The binder covers a helical surface on a four helix bundle protein from Bacteroidota, where leucine, valine and phenylalanine side chains lie among lysines and acidic residues. All structures and binding effects described here are computed predictions, not experimental findings.

Target sequence: MASIECVEDLQVWQLARDLSFYVKKLTLKGPFLKHFKFSSQITSAAGSTMDNVAEGFERDGNKEFINFLNIAKGSNGEVRSQSYRALDWNYISAEEHEKVLVLTEKLKFKLQGLIRTLKNSGGKGYK

Starting binder: MDFDEAEFRAIDRKERSQLPEEYREAFDEVAAESGGFITTGEAFREFVRRMKEIRREREAAAQ

Predicted structure:
Amino acid sequence: MASIECVEDLQVWQLARDLSFYVKKLTLKGPFLKHFKFSSQITSAAGSTMDNVAEGFERDGNKEFINFLNIAKGSNGEVRSQSYRALDWNYISAEEHEKVLVLTEKLKFKLQGLIRTLKNSGGKGYK
Amino acid sequence: MDFDEAEFRAIDRKERSQLPEEYREAFDEVAAESGGFITTGEAFREFVRRMKEIRREREAAAQ
């Protein structure tokens, strides 16, 4: 594995960015766009997933990184939960909903894996 | 609205390229069973299950 030098090298950040981009794309559709409060909420949750990964990476020490990765995991869960409301309100199709589900599930798995690696490093950290 | 398959497939290919090599065969097997890509939660959970089994078997053999 190549060394991680910047936030853009993190696989979890890259996938969080893909999720955020897809969520934003979905919110641009007519009925979804017109529900400003909800579209803002789900976009913000997806953005928070990315941003908490980045913030944790930039802080010193594995414990801080793990703390922010857990917050990112929570924000990812919010996106997943909100996607069910988007489906129920007919803002997104079943296929689009399944896409969000699989992205959030993949991201959760990557976050859990990174957290496990950081816990097992014995305090070495990626920095 | 149609499902944006090209974008999702690109994400899936990138994820495959990021896997440790020992898991890529299992990824490809699950993808083949699921239309060539891991694009559903069910397919992804199956891949995760196989990945954990590979890890468990490797750890048992090292003991």

On the binder's first helix, F8 and I11 meet target L103, while D4, E7, D12 and E15 pair with target lysines. On its third helix, F44, V48 and M51 gather around target F109. Each mutant is made from, and compared with, the best design so far, called the working design.

## D4Y+E15D

D4Y+E15D is predicted to weaken binding. These first-helix swaps remove the charge that pairs with target K25 and shorten the side chain reaching target K106. Either salt bridge could suffer, but the mutant has no reliable modelled placement.

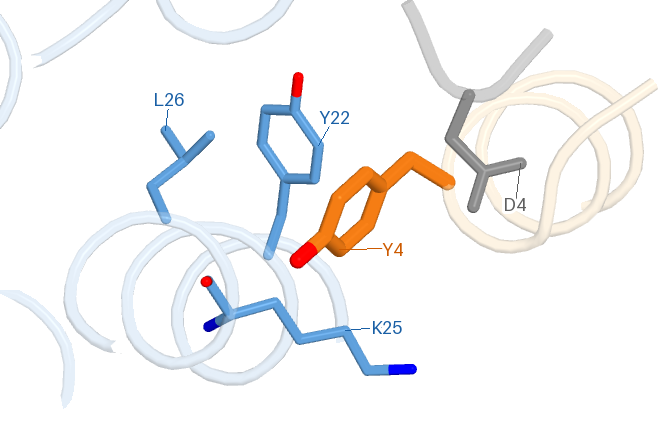
D4Y near target Y22, K25 and L26, with the old side chain gray, the new one orange and target residues blue. These views use one predicted model apiece and draw its polar contacts as dashes; the discussion ignores those that don't recur across predictions.

## F3V+G41A

The F3V+G41A mutant is expected to be a stronger binder and becomes the working design. In the third helix, A41 keeps glycine's backbone hydrogen bond to target E98 and adds packing against target L101. Binder position 3 only grazes the target before and after. Alanine's methyl group and helical preference may explain the gain, though neither swap is tested alone.

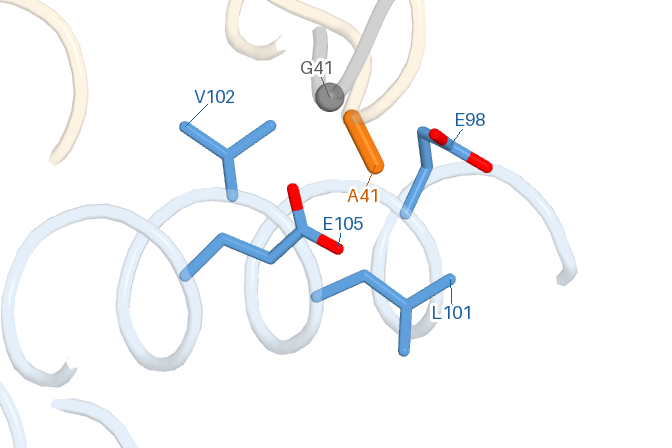
G41A beside target E98, L101, V102 and E105.

## E5Y+T40N

For E5Y+T40N, the predicted effect is strongly negative. Binder E5 pairs with target K99, albeit near the like charge of target E95, and the loop residue T40 rests against target E98. Losing the salt bridge or threonine's packing may be why no clear pose emerges.

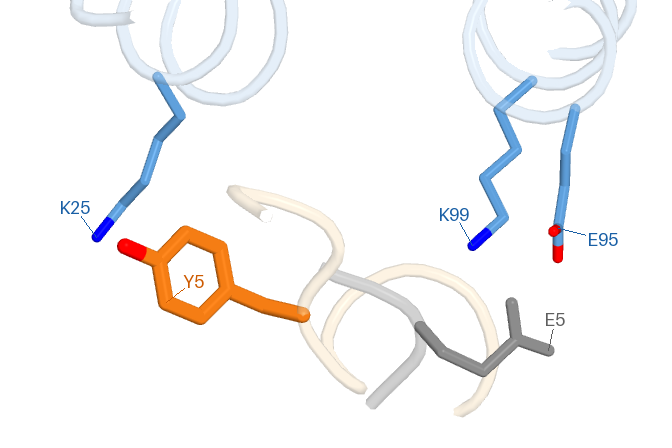
E5Y near target K25, E95 and K99.

## I11R+E15I

I11R+E15I is expected to be a much weaker binder. Arginine puts a charge where I11 packs against target D18 and L103, while isoleucine cannot keep the salt bridge E15 now makes with target K110. The pose is uncertain, but both swaps plausibly mismatch their surroundings.

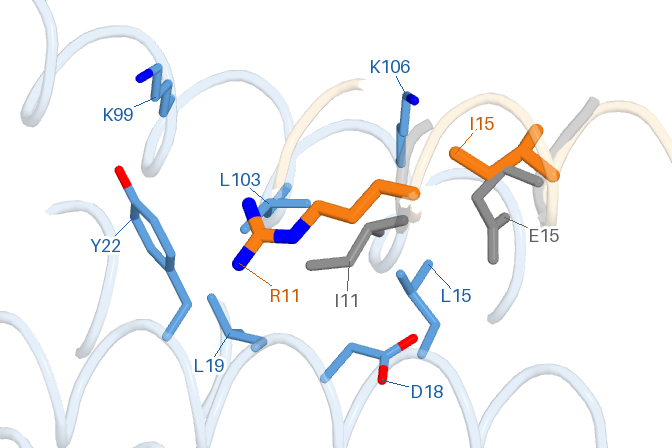
I11R and E15I laid onto the working design's pose, near target L15, D18, L103 and K106.

## F8L+V48L

Together, F8L+V48L are predicted to weaken binding greatly. Binder F8 lies against target K99, V102 and L103, and binder V48 against target F109. Both positions stay nonpolar, yet the mutant cannot be placed reliably, suggesting that shape matters as well.

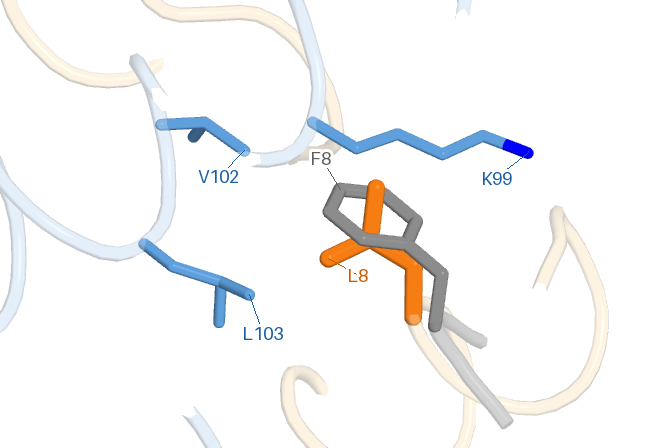
F8L beside target K99, V102 and L103.

## F44I+R55N

The predicted effect of F44I+R55N is negative and large. The binder's F44 ring spans target E105, K106 and F109, a reach that isoleucine probably lacks. Removing the binder's R55 charge near target R116 might ease repulsion, but the pair yields no dependable pose.

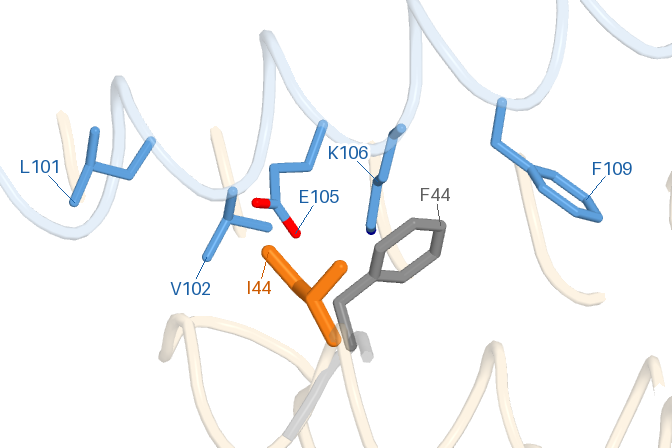
F44I overlaid on the working design's pose, with target E105, K106 and F109.

## M51Y+K52R

M51Y+K52R is predicted to strengthen binding greatly, and both third-helix swaps are carried forward. Tyrosine keeps methionine's contact with target F109, and R52 forms a hydrogen bond to target Q112 where lysine has no lasting partner.

Nearby, binder F47 joins the packing on target F109, while target R116 gains packing from binder R55 and a salt bridge from binder E59. Binder F8 loses touch with target V102. An aromatic ring and a longer hydrogen-bond donor may together seat this helix more closely.

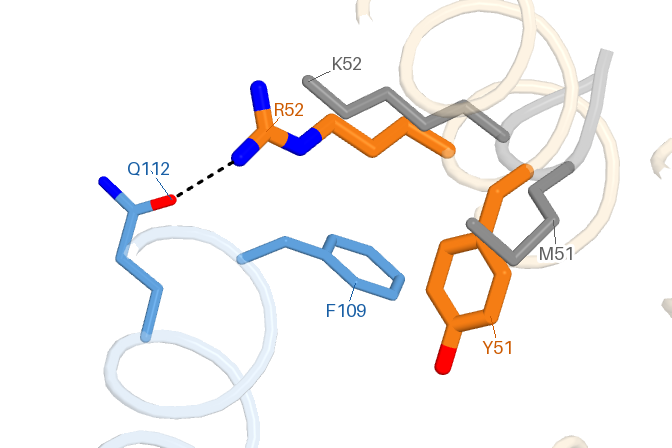
M51Y and K52R with target F109 and Q112.

## A41K+Y51E

With A41K+Y51E, a much weaker binder is expected. A long, charged lysine replaces the methyl against target L101, and a carboxylate replaces the ring against target F109. Neither nonpolar contact seems suited to charge, although the new arrangement is unresolved.

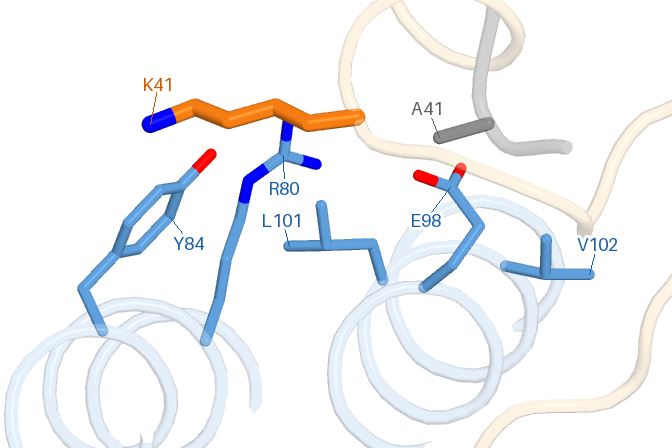
A41K superimposed on the working design's pose, near target R80, E98 and L101.

## F8M+Y51M

F8M+Y51M has a strongly negative predicted effect. M8 retains phenylalanine's contacts with target Y22, K99 and L103, and M51 still touches target F109. However, binder F47 leaves target F109 and binder R52 loses its hydrogen bond to target Q112. Binder D4 gains packing and a hydrogen bond with target Y22 but approaches the like charge of target E96. The losses suggest that tyrosine supports its third-helix neighbours.

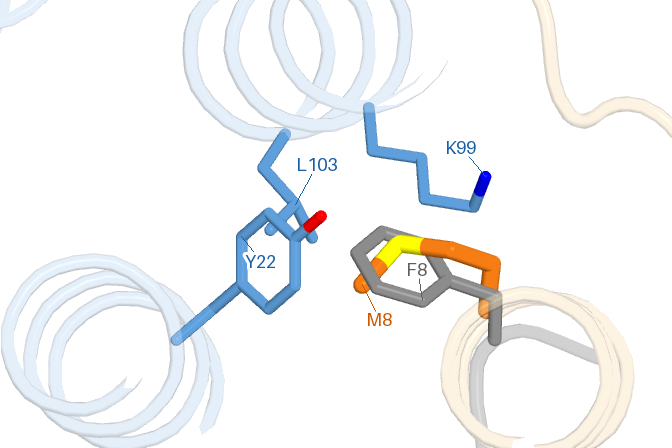
F8M among target Y22, K99 and L103.

## E7Q+R45H

The swaps E7Q+R45H are predicted to weaken binding. Binder E7 and R45 form salt bridges with target K25 and E105 respectively, whereas Q7 only brushes target F21 and Y22 and H45 finds no steady partner. These losses apparently outweigh relief from repulsion near target R80 and regained contacts with target V102 and K106.

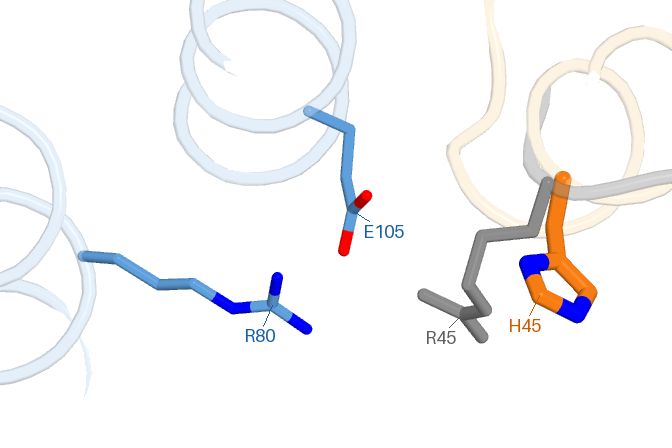
R45H with target R80 and E105.

## A41F+R52L

A41F+R52L is expected to be a far weaker binder. Phenylalanine may crowd the space alanine occupies beside target E98 and L101, and leucine cannot reproduce arginine's hydrogen bond to target Q112. No trustworthy pose is available to check either idea.

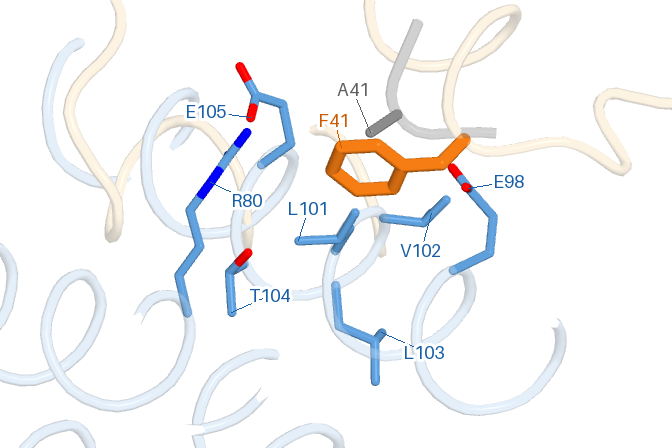
A41F laid onto the working design's pose, among target E98, L101, V102 and E105.

## E5I+F44D

For E5I+F44D, the predicted effect is sharply negative. Isoleucine gives up the charge that pairs with target K99. Aspartate removes the ring against target F109 and would bring an acid near target E105, which may help explain why the binder's position becomes uncertain.

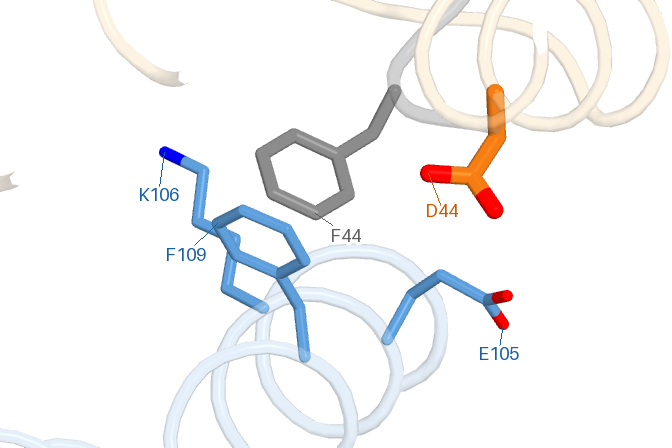
F44D overlaid on the working design's pose, beside target E105, K106 and F109.

## F8P+E15A

F8P+E15A is predicted to weaken binding severely. Proline probably distorts the first helix where it meets target Y22, K99 and L103, and alanine lacks glutamate's reach toward target L15 and K110. The mutant has no well-defined pose.

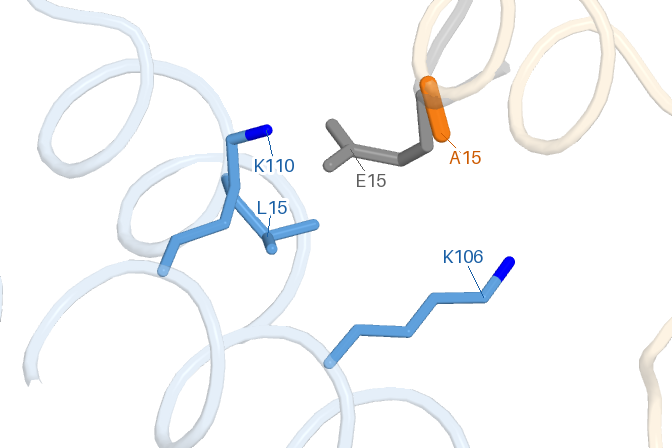
E15A superimposed on the working design's pose, near target L15, K106 and K110.

## A41R+V48L

The A41R+V48L mutant is expected to be a much weaker binder. Its contacts cannot be assigned, but arginine may be too bulky beside target L101, and leucine may fit against target F109 less well than valine. Both readings agree with earlier mutants at these positions.

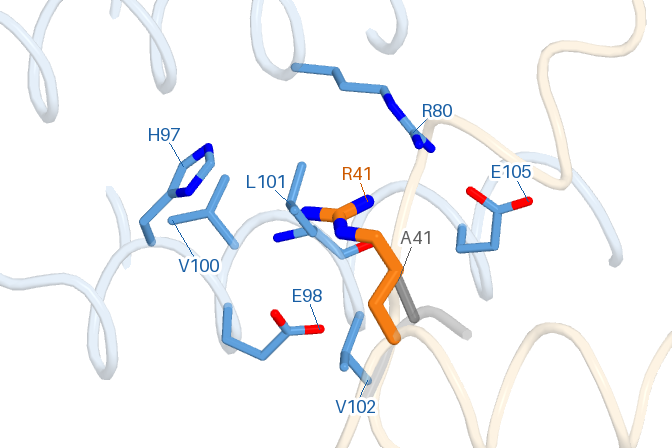
A41R laid onto the working design's pose, with target R80, E98, L101 and E105.

## F8Q+A41M

F8Q+A41M has a large negative predicted effect. Glutamine puts a polar amide where the binder's ring meets target L103, and methionine lengthens the side chain facing target L101. With the pose in doubt, lost nonpolar packing and crowding both remain possible causes.

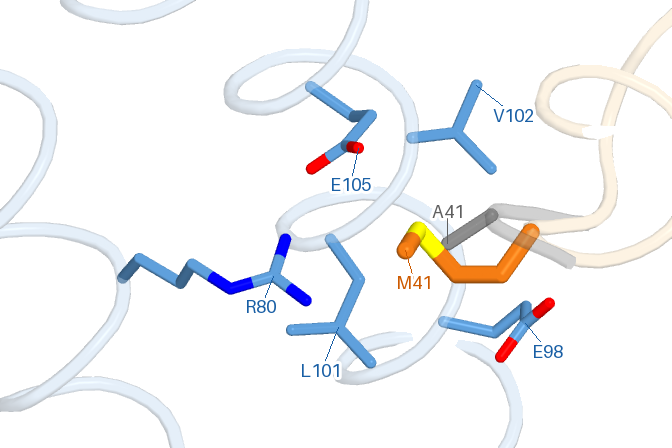
A41M near target R80, E98, L101 and V102.

## E15F+E42L

Combining E15F+E42L is predicted to weaken binding greatly. Phenylalanine forfeits the salt bridge to target K110, and no convincing pose emerges. Binder E42, in the third helix, has no persistent target partner, so the contacts do not explain any part it plays.

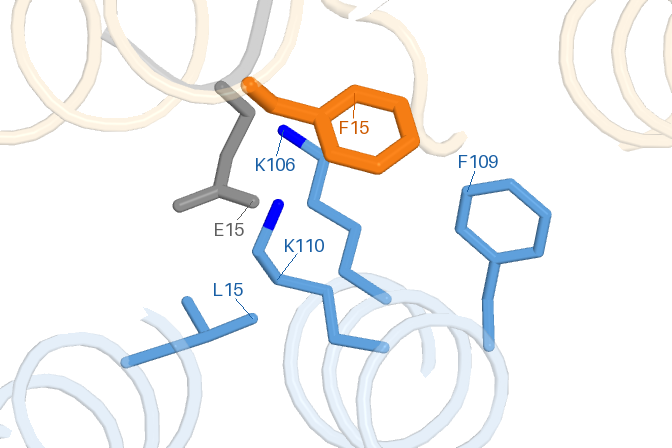
E15F overlaid on the working design's pose, near target L15, K106, F109 and K110.

## E15F+Y51M

E15F+Y51M is expected to be a weaker binder. F15 packs against target L15, K106, F109 and K110 but lacks glutamate's salt bridge. M51 still meets target F109, yet binder R52 loses target Q112, and binder R55 and E59 lose their packing and salt bridge with target R116. Extra packing by binder D4, F8 and L19 seems insufficient to compensate.

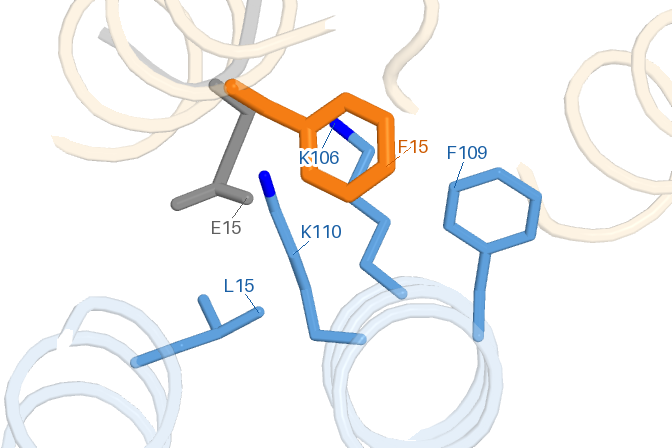
E15F among target L15, K106, F109 and K110.

## F47K+V48I

F47K+V48I is predicted to weaken binding greatly. Both third-helix residues lie against target F109 in the working design. Lysine would bring charge into this nonpolar cluster and isoleucine's extra carbon may crowd it, though the mutant's placement is too uncertain to tell.

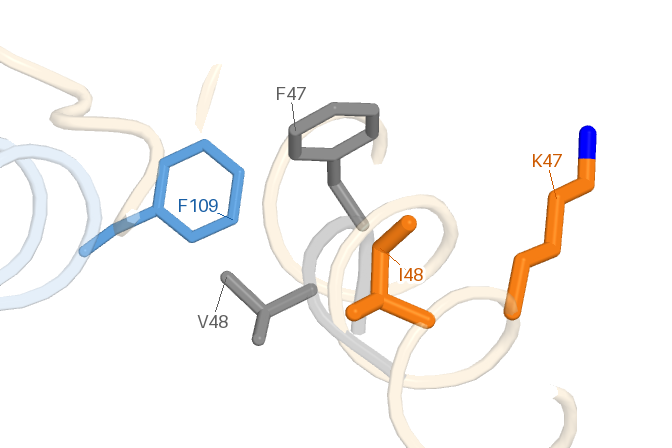
F47K and V48I laid onto the working design's pose, beside target F109.

## F8M+T39L

The predicted effect of F8M+T39L is positive, and both swaps are kept. M8 holds target K99 and L103 but loses target Y22, while loop residue L39, like threonine, only skims target E98 and V102. Binder D4 gains packing against target Y22 and K99, and binder L19 against target F109, so the benefit may be indirect. Neither swap is isolated, but the result suggests that Y51M contributes to the poor showing of F8M+Y51M.

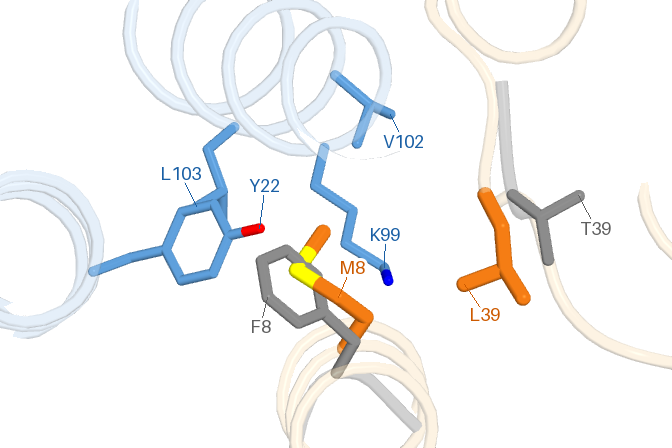
F8M and T39L with target Y22, K99, V102 and L103.

## The final design

The best design combines F3V+F8M+T39L+G41A+M51Y+K52R. Its interface is modelled with confidence, and it is expected to be a much stronger binder than the starting design.

Final binder: MDVDEAEMRAIDRKERSQLPEEYREAFDEVAAESGGFILTAEAFREFVRRYREIRREREAAAQ

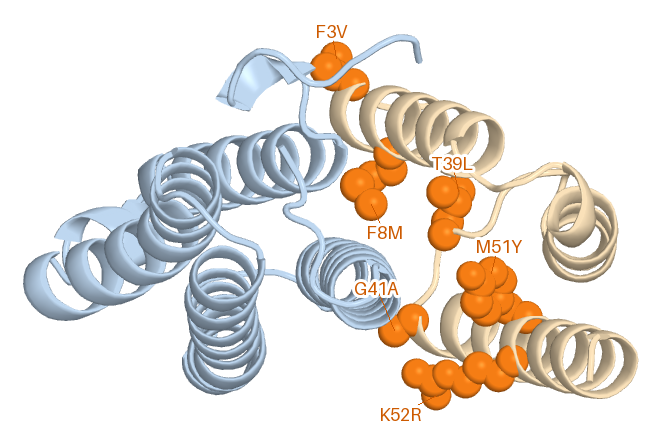
The whole final complex, with the target pale blue, the binder pale orange and side chains that differ from the start as orange spheres.

The predictions favor a nonpolar cluster around target F109, built from binder F44, F47, V48 and Y51, with binder R52 donating a hydrogen bond to target Q112. They also favor a small alanine at binder position 41, against target L101, and the nonpolar binder residues M8 and I11 against target L103. Complementary charges surround this core: acids at binder positions 4, 5, 7, 12 and 15 meet target lysines, binder R45 meets target E105, and binder E59 meets target R116.

Because the swaps come in pairs, what to avoid at any single position is an inference. The predictions disfavor bulk at binder position 41, charge or reshaped side chains in the cluster around target F109, proline or a polar amide at binder position 8, and swaps that give up the surrounding salt bridges.